Design review of an antibody Fv against an HtaA domain-containing protein from Micrococcaceae

Target sequence: MTVYPLELEWGLKNSFIAYLEALPDGRIEEHNGATRRDDVFVLPGRQQAGDNSFAFTGTIHFYGHHGVLDVTLDKFSLEHFGNRAVVYAEVSGVRIPVAQLAEVEAGDRTVLHSESVTLTDDGAAVLGGVYPPGASLAPLTIRSTH

Starting heavy (HC) and light (LC) variable domains, each numbered sequentially: VH: EVQLQESGAELMKPGASVKISCKATGYTIIGYTTEWIKQRPGHSLEWIGEISLLMNLVYYNEKVKGKVTFTADASSNTAYMQLSSLTSEDSAVYYCARADGAFRYWGQGTTLTVSS VL: DIELTQSPATLSVTPGDSVSLSCRASQSVSKYFHWYQQKSHESPRLLIKYASQSLSGIPSRFSGSGSGTDFTLSINSVETEDFGVYFCQQTYDGPLTFGGGTKLDIK

In silico complex, binder last:
Amino acid sequence: MTVYPLELEWGLKNSFIAYLEALPDGRIEEHNGATRRDDVFVLPGRQQAGDNSFAFTGTIHFYGHHGVLDVTLDKFSLEHFGNRAVVYAEVSGVRIPVAQLAEVEAGDRTVLHSESVTLTDDGAAVLGGVYPPGASLAPLTIRSTH
Amino acid sequence: EVQLQESGAELMKPGASVKISCKATGYTIIGYTTEWIKQRPGHSLEWIGEISLLMNLVYYNEKVKGKVTFTADASSNTAYMQLSSLTSEDSAVYYCARADGAFRYWGQGTTLTVSS
Amino acid sequence: DIELTQSPATLSVTPGDSVSLSCRASQSVSKYFHWYQQKSHESPRLLIKYASQSLSGIPSRFSGSGSGTDFTLSINSVETEDFGVYFCQQTYDGPLTFGGGTKLDIK
């Protein structure tokens, strides 16, 4: 078991977050260690065995339109393959790929960063079908907190 | 800078239909719901429903089901509410609003008078 | 439908008085609760959102408190331009609903 104190920093999709926050009944709730800082979700986590996998704790719940949108993302994880990665989340007990990362970089205290984050087919369904697969998502960073 | 401009006052006969417009400036209507509210003289505010272009959804208060139709035209940045089969109970001021959680921005109101 | 009951229906006050307007929801609406002012022949004006959040351009004498089912709008040192009708609103669940209003009369 590799134990490095890490945080996932990800805004998901800025227009989606802004839309929900403007909805009269729109709710975005963070639980189980997830927080939000400057329009970015922050989830604590660690590197798994080997250098290619990361697991995060925290839960994010999106609600709106009288329950037409009612989605919980849990157990975020990331698997890294060269300069590419895939972000997964558990939705209704099922682990799905939410987003793909390209041009993955690293730096001082930045374990992984990408400006090229795109929505998968399964991720598009999770966001209510509002955005097509391949839609551009917010930049994603995994940062050392130590 | 955010403004909602409604169409002008309407005098209508029972049984007719009317279409009230709500033109937005200072923002794009795709990114926010447009809310519609009725107020009869001396009465409180009554939520009619909302339209979301982003989610491709319309919601009507059950009390107005079959009376009201919402549409919108993204190219003119304008939302519309049509009322059909007008009766004297439809005489009211009708507002559009843009939500920002609460109803932050309101149109000036459209007075509808239905008389025989 | 979530009903909002405002009290009192009418409140007559002297400029300079401090007043509280009450609104009670028939079930919890958490913080999804807002206050509006409406003057004669005008559109409603948002005063407070999410029970207690102040807004730019609204005089600081207006404040809100409460959560769940019981909410209060407070006006410290009422001014003559404050008379009108005050409405509460919940946006927790559809249909979205307003209270019946409290009329503030200057006496």

Every structure here is computed, and every binding outcome is inferred from those structures rather than measured.

The first design combines HC Leu54Phe and HC Ala99Leu, and the predicted verdict is strongly destabilizing for binding. In the starting design, HC Leu54 in CDR-H2 rests against target Tyr19 and Val130, while HC Ala99 in CDR-H3 meets target Pro24. The variant yields no reliable binding pose, so there are no new contacts to inspect. Both replacements add bulk and either could cause crowding. The starting sequence remains the working design.

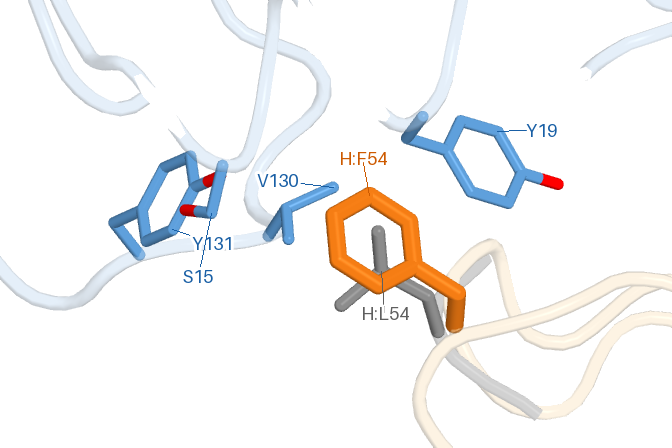
HC Leu54Phe is shown beside target Ser15, Tyr19, Val130 and Tyr131, with the old side chain gray, the new one orange and target residues blue, as in all the close-ups. Here and below, any dashes link polar atoms that lie close in one sampled model; a bond that most other predictions lack is treated as absent in the text.

As a result of HC Tyr59Gln and LC Thr91Ser, the next design gains predicted affinity. HC Tyr59 in CDR-H2 lies against target His66, whereas glutamine contacts target His65 and hydrogen-bonds to both its backbone and its side chain. A flexible amide that can donate and accept hydrogen bonds plausibly suits this polar loop. LC Ser91 in CDR-L3 keeps threonine's contact with target Pro24 and its hydrogen bond to that residue's backbone. Elsewhere, HC Thr33 picks up target Tyr19 and HC Glu35 picks up Pro24. The new hydrogen bonds are an attractive explanation, although this comparison cannot separate the replacements. Both enter the working design.

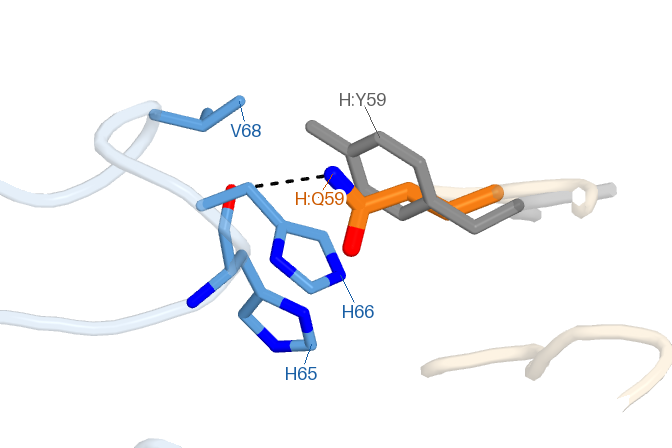
HC Tyr59Gln is shown with target His65, His66 and Val68.

If you make HC Gly101Pro, predicted binding goes down. This CDR-H3 glycine forms a backbone-to-backbone hydrogen bond with target Ala22, in a helix. Proline touches target Pro24 instead, and the bond disappears. Because proline lacks an amide hydrogen and restricts backbone shape, the likely lesson is that a small nonpolar contact cannot repay the lost main-chain pairing. Glycine stays.

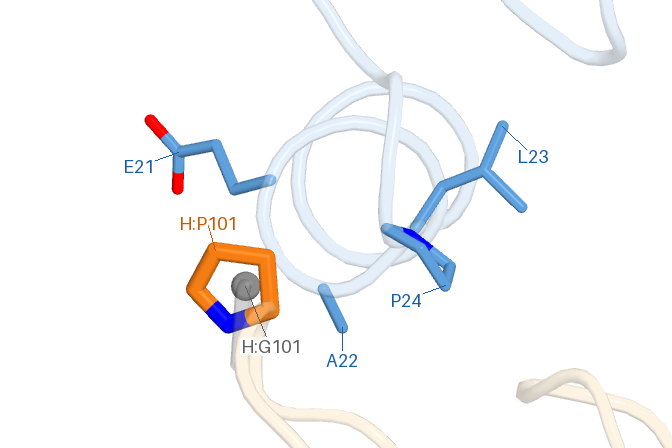
HC Gly101Pro is shown with target Glu21, Ala22, Leu23 and Pro24.

With the working design as the baseline, HC Gly31Ile, HC Ala99Arg and LC Ser91Tyr together lower predicted affinity sharply. Beforehand, HC Gly31 in CDR-H1 only grazes target Tyr19, while HC Ala99 and LC Ser91 both contact target Pro24. Afterward, the model cannot place the antibody with confidence. Two large side chains may overfill the space around Pro24, and tyrosine is unlikely to put its hydroxyl where serine does. No single replacement can be blamed, and none is kept.

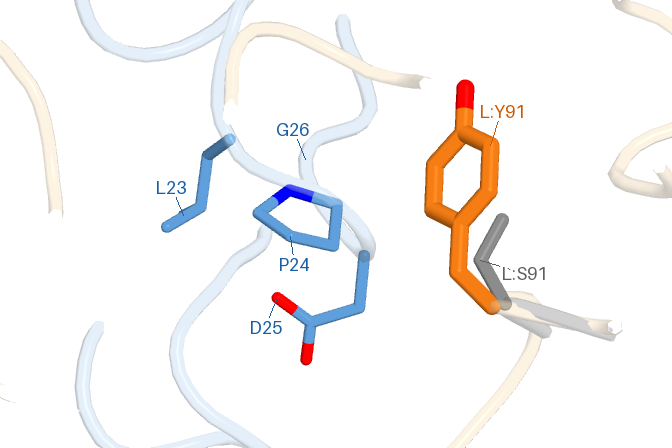
LC Ser91Tyr is laid onto the earlier design's pose, with target Leu23, Pro24, Asp25 and Gly26.

Given HC Ser52Gly, the design is expected to fall short of the working design in binding. The CDR-H2 serine hydrogen-bonds to target Tyr19, and glycine, with no hydroxyl, hardly reaches that residue. Since this is the only replacement, the missing bond is a reasonable explanation, perhaps compounded by a looser loop. Serine is retained.

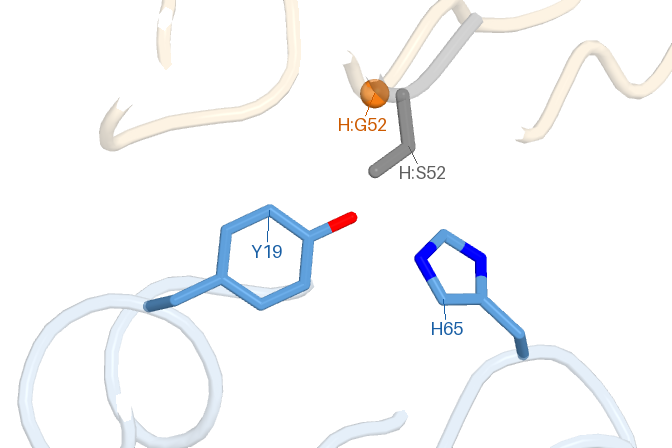
HC Ser52Gly is shown with target Tyr19 and His65.

HC Leu54Phe, this time alone, is predicted to enhance affinity. In the working design, leucine contacts target Tyr19, Val130 and Tyr131. Phenylalanine keeps these and extends to Ser15 and Phe16 on the target helix. A broad ring appears to cover this largely aromatic, nonpolar patch more fully, enough to offset neighboring HC Met55 losing target His65 and Val130. The result also casts suspicion on HC Ala99Leu in the first design, though the background has since changed. HC Phe54 joins the working design.

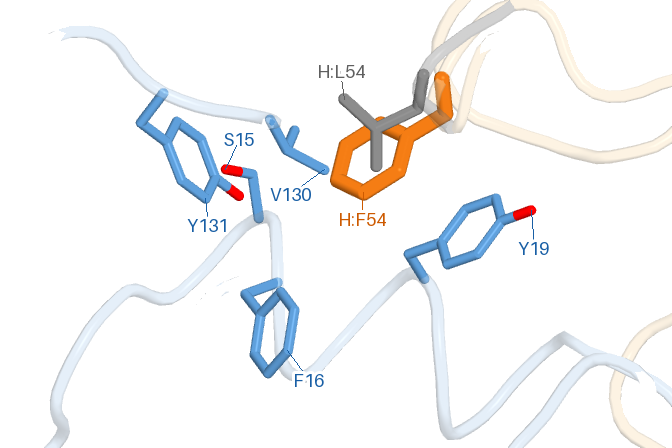
HC Leu54Phe is shown with target Ser15, Phe16, Tyr19, Val130 and Tyr131.

For HC Thr33Val, HC Ala99Tyr and LC Tyr32Phe, the computed verdict is a large destabilization of binding. HC Val33 still meets target Tyr19, and LC Phe32 in CDR-L1 still lies against target Arg27, each without its predecessor's hydroxyl. HC Tyr99 adds target Leu23 to alanine's contact with Pro24, while HC Glu35 loses Pro24. These modest shifts do not explain so large a drop. However, leucine, arginine and tyrosine at HC 99 have now each appeared in a much poorer design, which suggests limited room there without proving it. All three replacements are set aside.

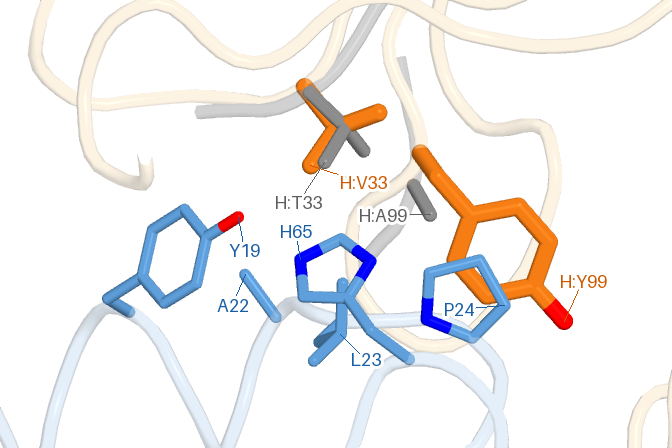
HC Thr33Val and HC Ala99Tyr are shown with target Tyr19, Ala22, Leu23, Pro24 and His65.

With LC Ser91Thr, which restores the starting residue, predicted affinity is neither gained nor lost to any clear degree. Both side chains touch target Pro24 and hydrogen-bond to its backbone, so the shared hydroxyl seems to matter more than the extra methyl. HC Met55 regains target His65, and HC Glu35 loses Pro24. This near equivalence points to HC Tyr59Gln as the likelier source of the earlier paired gain. The working design keeps serine.

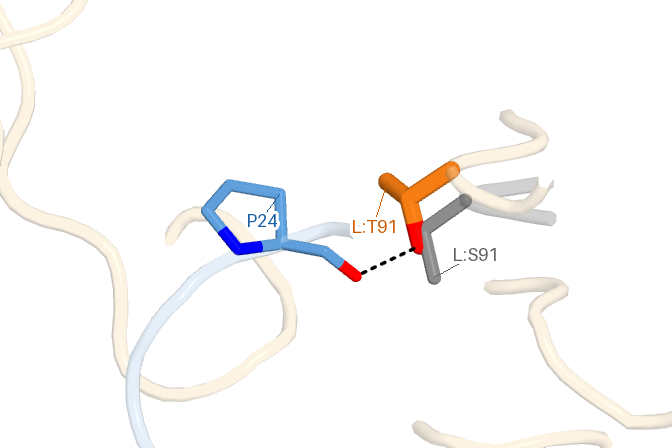
LC Ser91Thr is shown with target Pro24.

If you combine HC Gly31Asp, HC Met55Phe and LC Ser91Thr, modelled binding goes up. HC Met55 contacts only target Tyr19, whereas phenylalanine spans Tyr19, His65, Leu69 and Val130. Its rigid ring plausibly fills the space between the target's helix and nearby loops better than a flexible methionine. HC Asp31 skims Tyr19 much as glycine does. LC Thr91 keeps its interactions with target Pro24, and HC Glu35 again loses that contact. Because threonine alone makes little difference, the gain probably comes from the heavy chain. The contacts favor Phe55, but a contribution from Asp31 cannot be excluded. All three are carried forward.

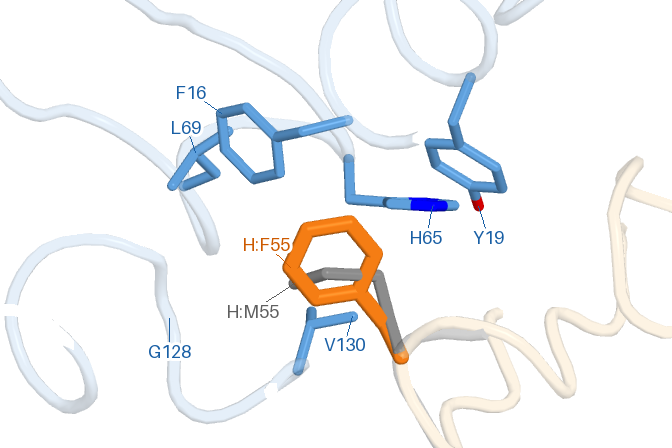
HC Met55Phe is shown with target Phe16, Tyr19, His65, Leu69, Gly128 and Val130.

Against this new baseline, HC Ser52Ile greatly lowers predicted affinity. Isoleucine gives up the hydrogen bond to target Tyr19 and leans on target His65. Its neighbors suffer too: HC Thr33 loses Tyr19, HC Leu57 loses His65, and HC Gln59 loses its bond to the His65 side chain. The branched side chain seems to disturb a closely fitted cluster. Taken with the glycine result, this suggests the position needs both small size and a hydrogen-bonding group. Serine stays.

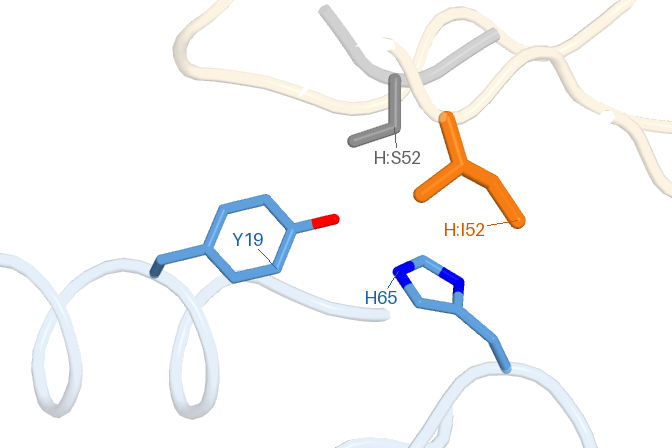
HC Ser52Ile is shown with target Tyr19 and His65.

Given HC Thr33Val and HC Arg104Asp, the design is expected to roughly equal the working design. Valine resembles threonine in shape and preserves the contact with target Tyr19. HC 104 in CDR-H3 has no persistent target contact with either charge, although adjacent HC Phe103 loses target Pro24. Unless the two effects cancel, the hydroxyl at HC 33 is dispensable, making valine an unlikely main cause of the earlier large drop. Neither replacement is adopted.

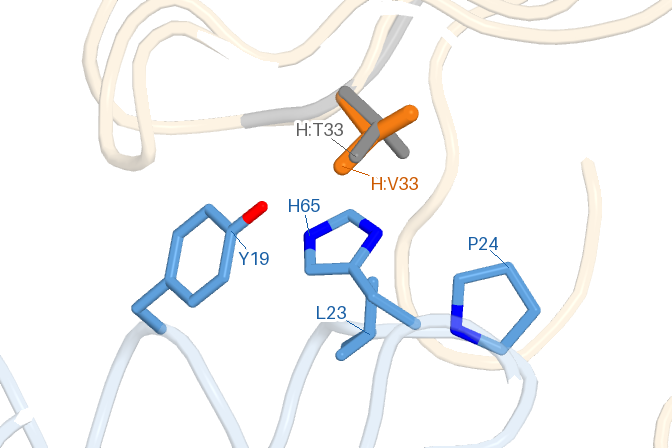
HC Thr33Val is shown with target Tyr19, Leu23, Pro24 and His65.

The pairing of HC Ala99Gly and LC Leu96Phe is classed as about neutral for predicted affinity. Glycine surrenders alanine's contact with target Pro24 and only brushes Ala22. In CDR-L3, phenylalanine keeps leucine's contact with Pro24 and adds target Asp25 and His66, while HC Trp47 also reaches His66. Added surface on one chain may compensate for lost surface on the other, or both changes may matter little. The working design is unchanged.

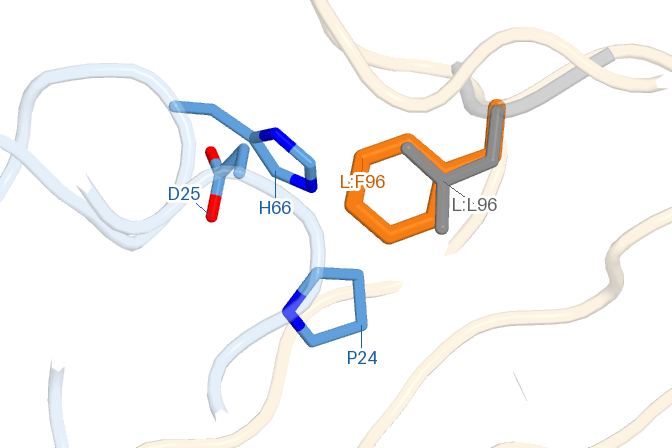
LC Leu96Phe is shown with target Pro24, Asp25 and His66.

For LC Ser54Arg, the modelled verdict is essentially neutral for binding. This CDR-L2 position makes no lasting contact with the target as either residue, so the added length and positive charge apparently find no partner. The replacement is not kept.

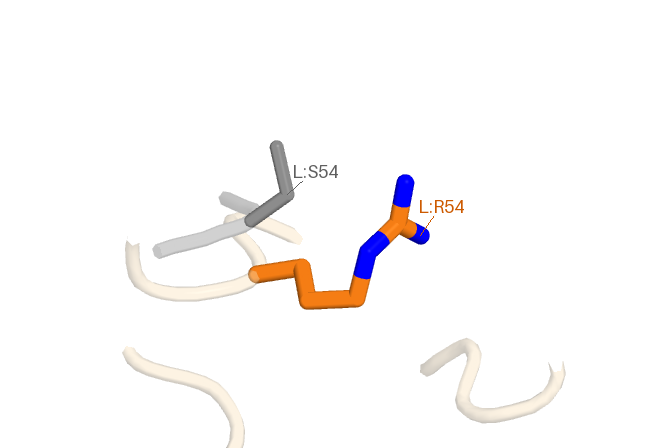
LC Ser54Arg is shown with no target residue close enough to be drawn.

As a result of HC Glu35Asp, HC Phe55Arg and LC Tyr92Phe, a great deal of predicted affinity is lost. The shorter HC Asp35 drops glutamate's marginal contact with target Pro24. HC Arg55 reaches the same target residues as phenylalanine, namely Tyr19, His65, Leu69 and Val130, but brings a charge into mostly nonpolar surroundings. LC Phe92 preserves both the contact and the backbone hydrogen bond with target Arg27. Elsewhere, HC Thr33 loses Tyr19 and HC Gln59 loses its packing and side-chain bond with His65, while HC Trp47 gains target His66 and HC Phe54 gains Tyr131. The cost of burying arginine is a plausible cause, though it is not isolated. None of these replacements is retained.

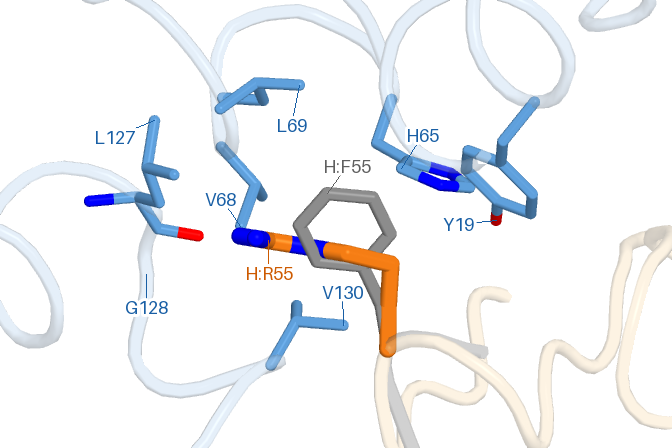
HC Phe55Arg is shown with target Tyr19, His65, Val68, Leu69, Leu127, Gly128 and Val130.

The best design overall is therefore the one that introduces HC Phe55. It differs from the start by HC Gly31Asp, Leu54Phe, Met55Phe and Tyr59Gln, with the light chain back at its original sequence. It is predicted to bind far better than the start, through a confidently modelled interface.

Final sequences: VH: EVQLQESGAELMKPGASVKISCKATGYTIIDYTTEWIKQRPGHSLEWIGEISLFFNLVQYNEKVKGKVTFTADASSNTAYMQLSSLTSEDSAVYYCARADGAFRYWGQGTTLTVSS VL: DIELTQSPATLSVTPGDSVSLSCRASQSVSKYFHWYQQKSHESPRLLIKYASQSLSGIPSRFSGSGSGTDFTLSINSVETEDFGVYFCQQTYDGPLTFGGGTKLDIK

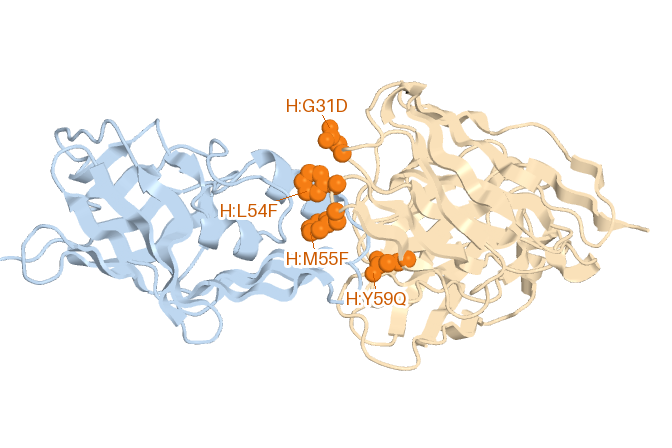
The whole final complex is shown with the target pale blue, the binder pale orange and the side chains that differ from the start as orange spheres.

For this target, the predictions favor aromatic side chains at HC 54 and, less directly, HC 55, covering target Phe16, Tyr19, Leu69 and Val130. Beside them, they favor a small hydroxyl at HC 52 for target Tyr19 and glutamine at HC 59 for target His65, which HC Glu50 also hydrogen-bonds in the final model. Around target Ala22 and Pro24, they favor glycine at HC 101, a small residue at HC 99 and serine or threonine at LC 91, with HC Phe103 and LC Leu96 completing the packing. LC Tyr32 and Tyr92 hold target Arg27 and LC Gly94 bonds to target His66, although none is tested alone.

The clearest things to avoid are proline at HC 101 and glycine or isoleucine at HC 52. Bulk at HC 99 or LC 91 and charge at HC 55 are suspect on the evidence of combined replacements only. The changes tried away from the interface bring no predicted benefit, and touching more target residues seems to help only when the side chain fits and nearby hydrogen bonds survive.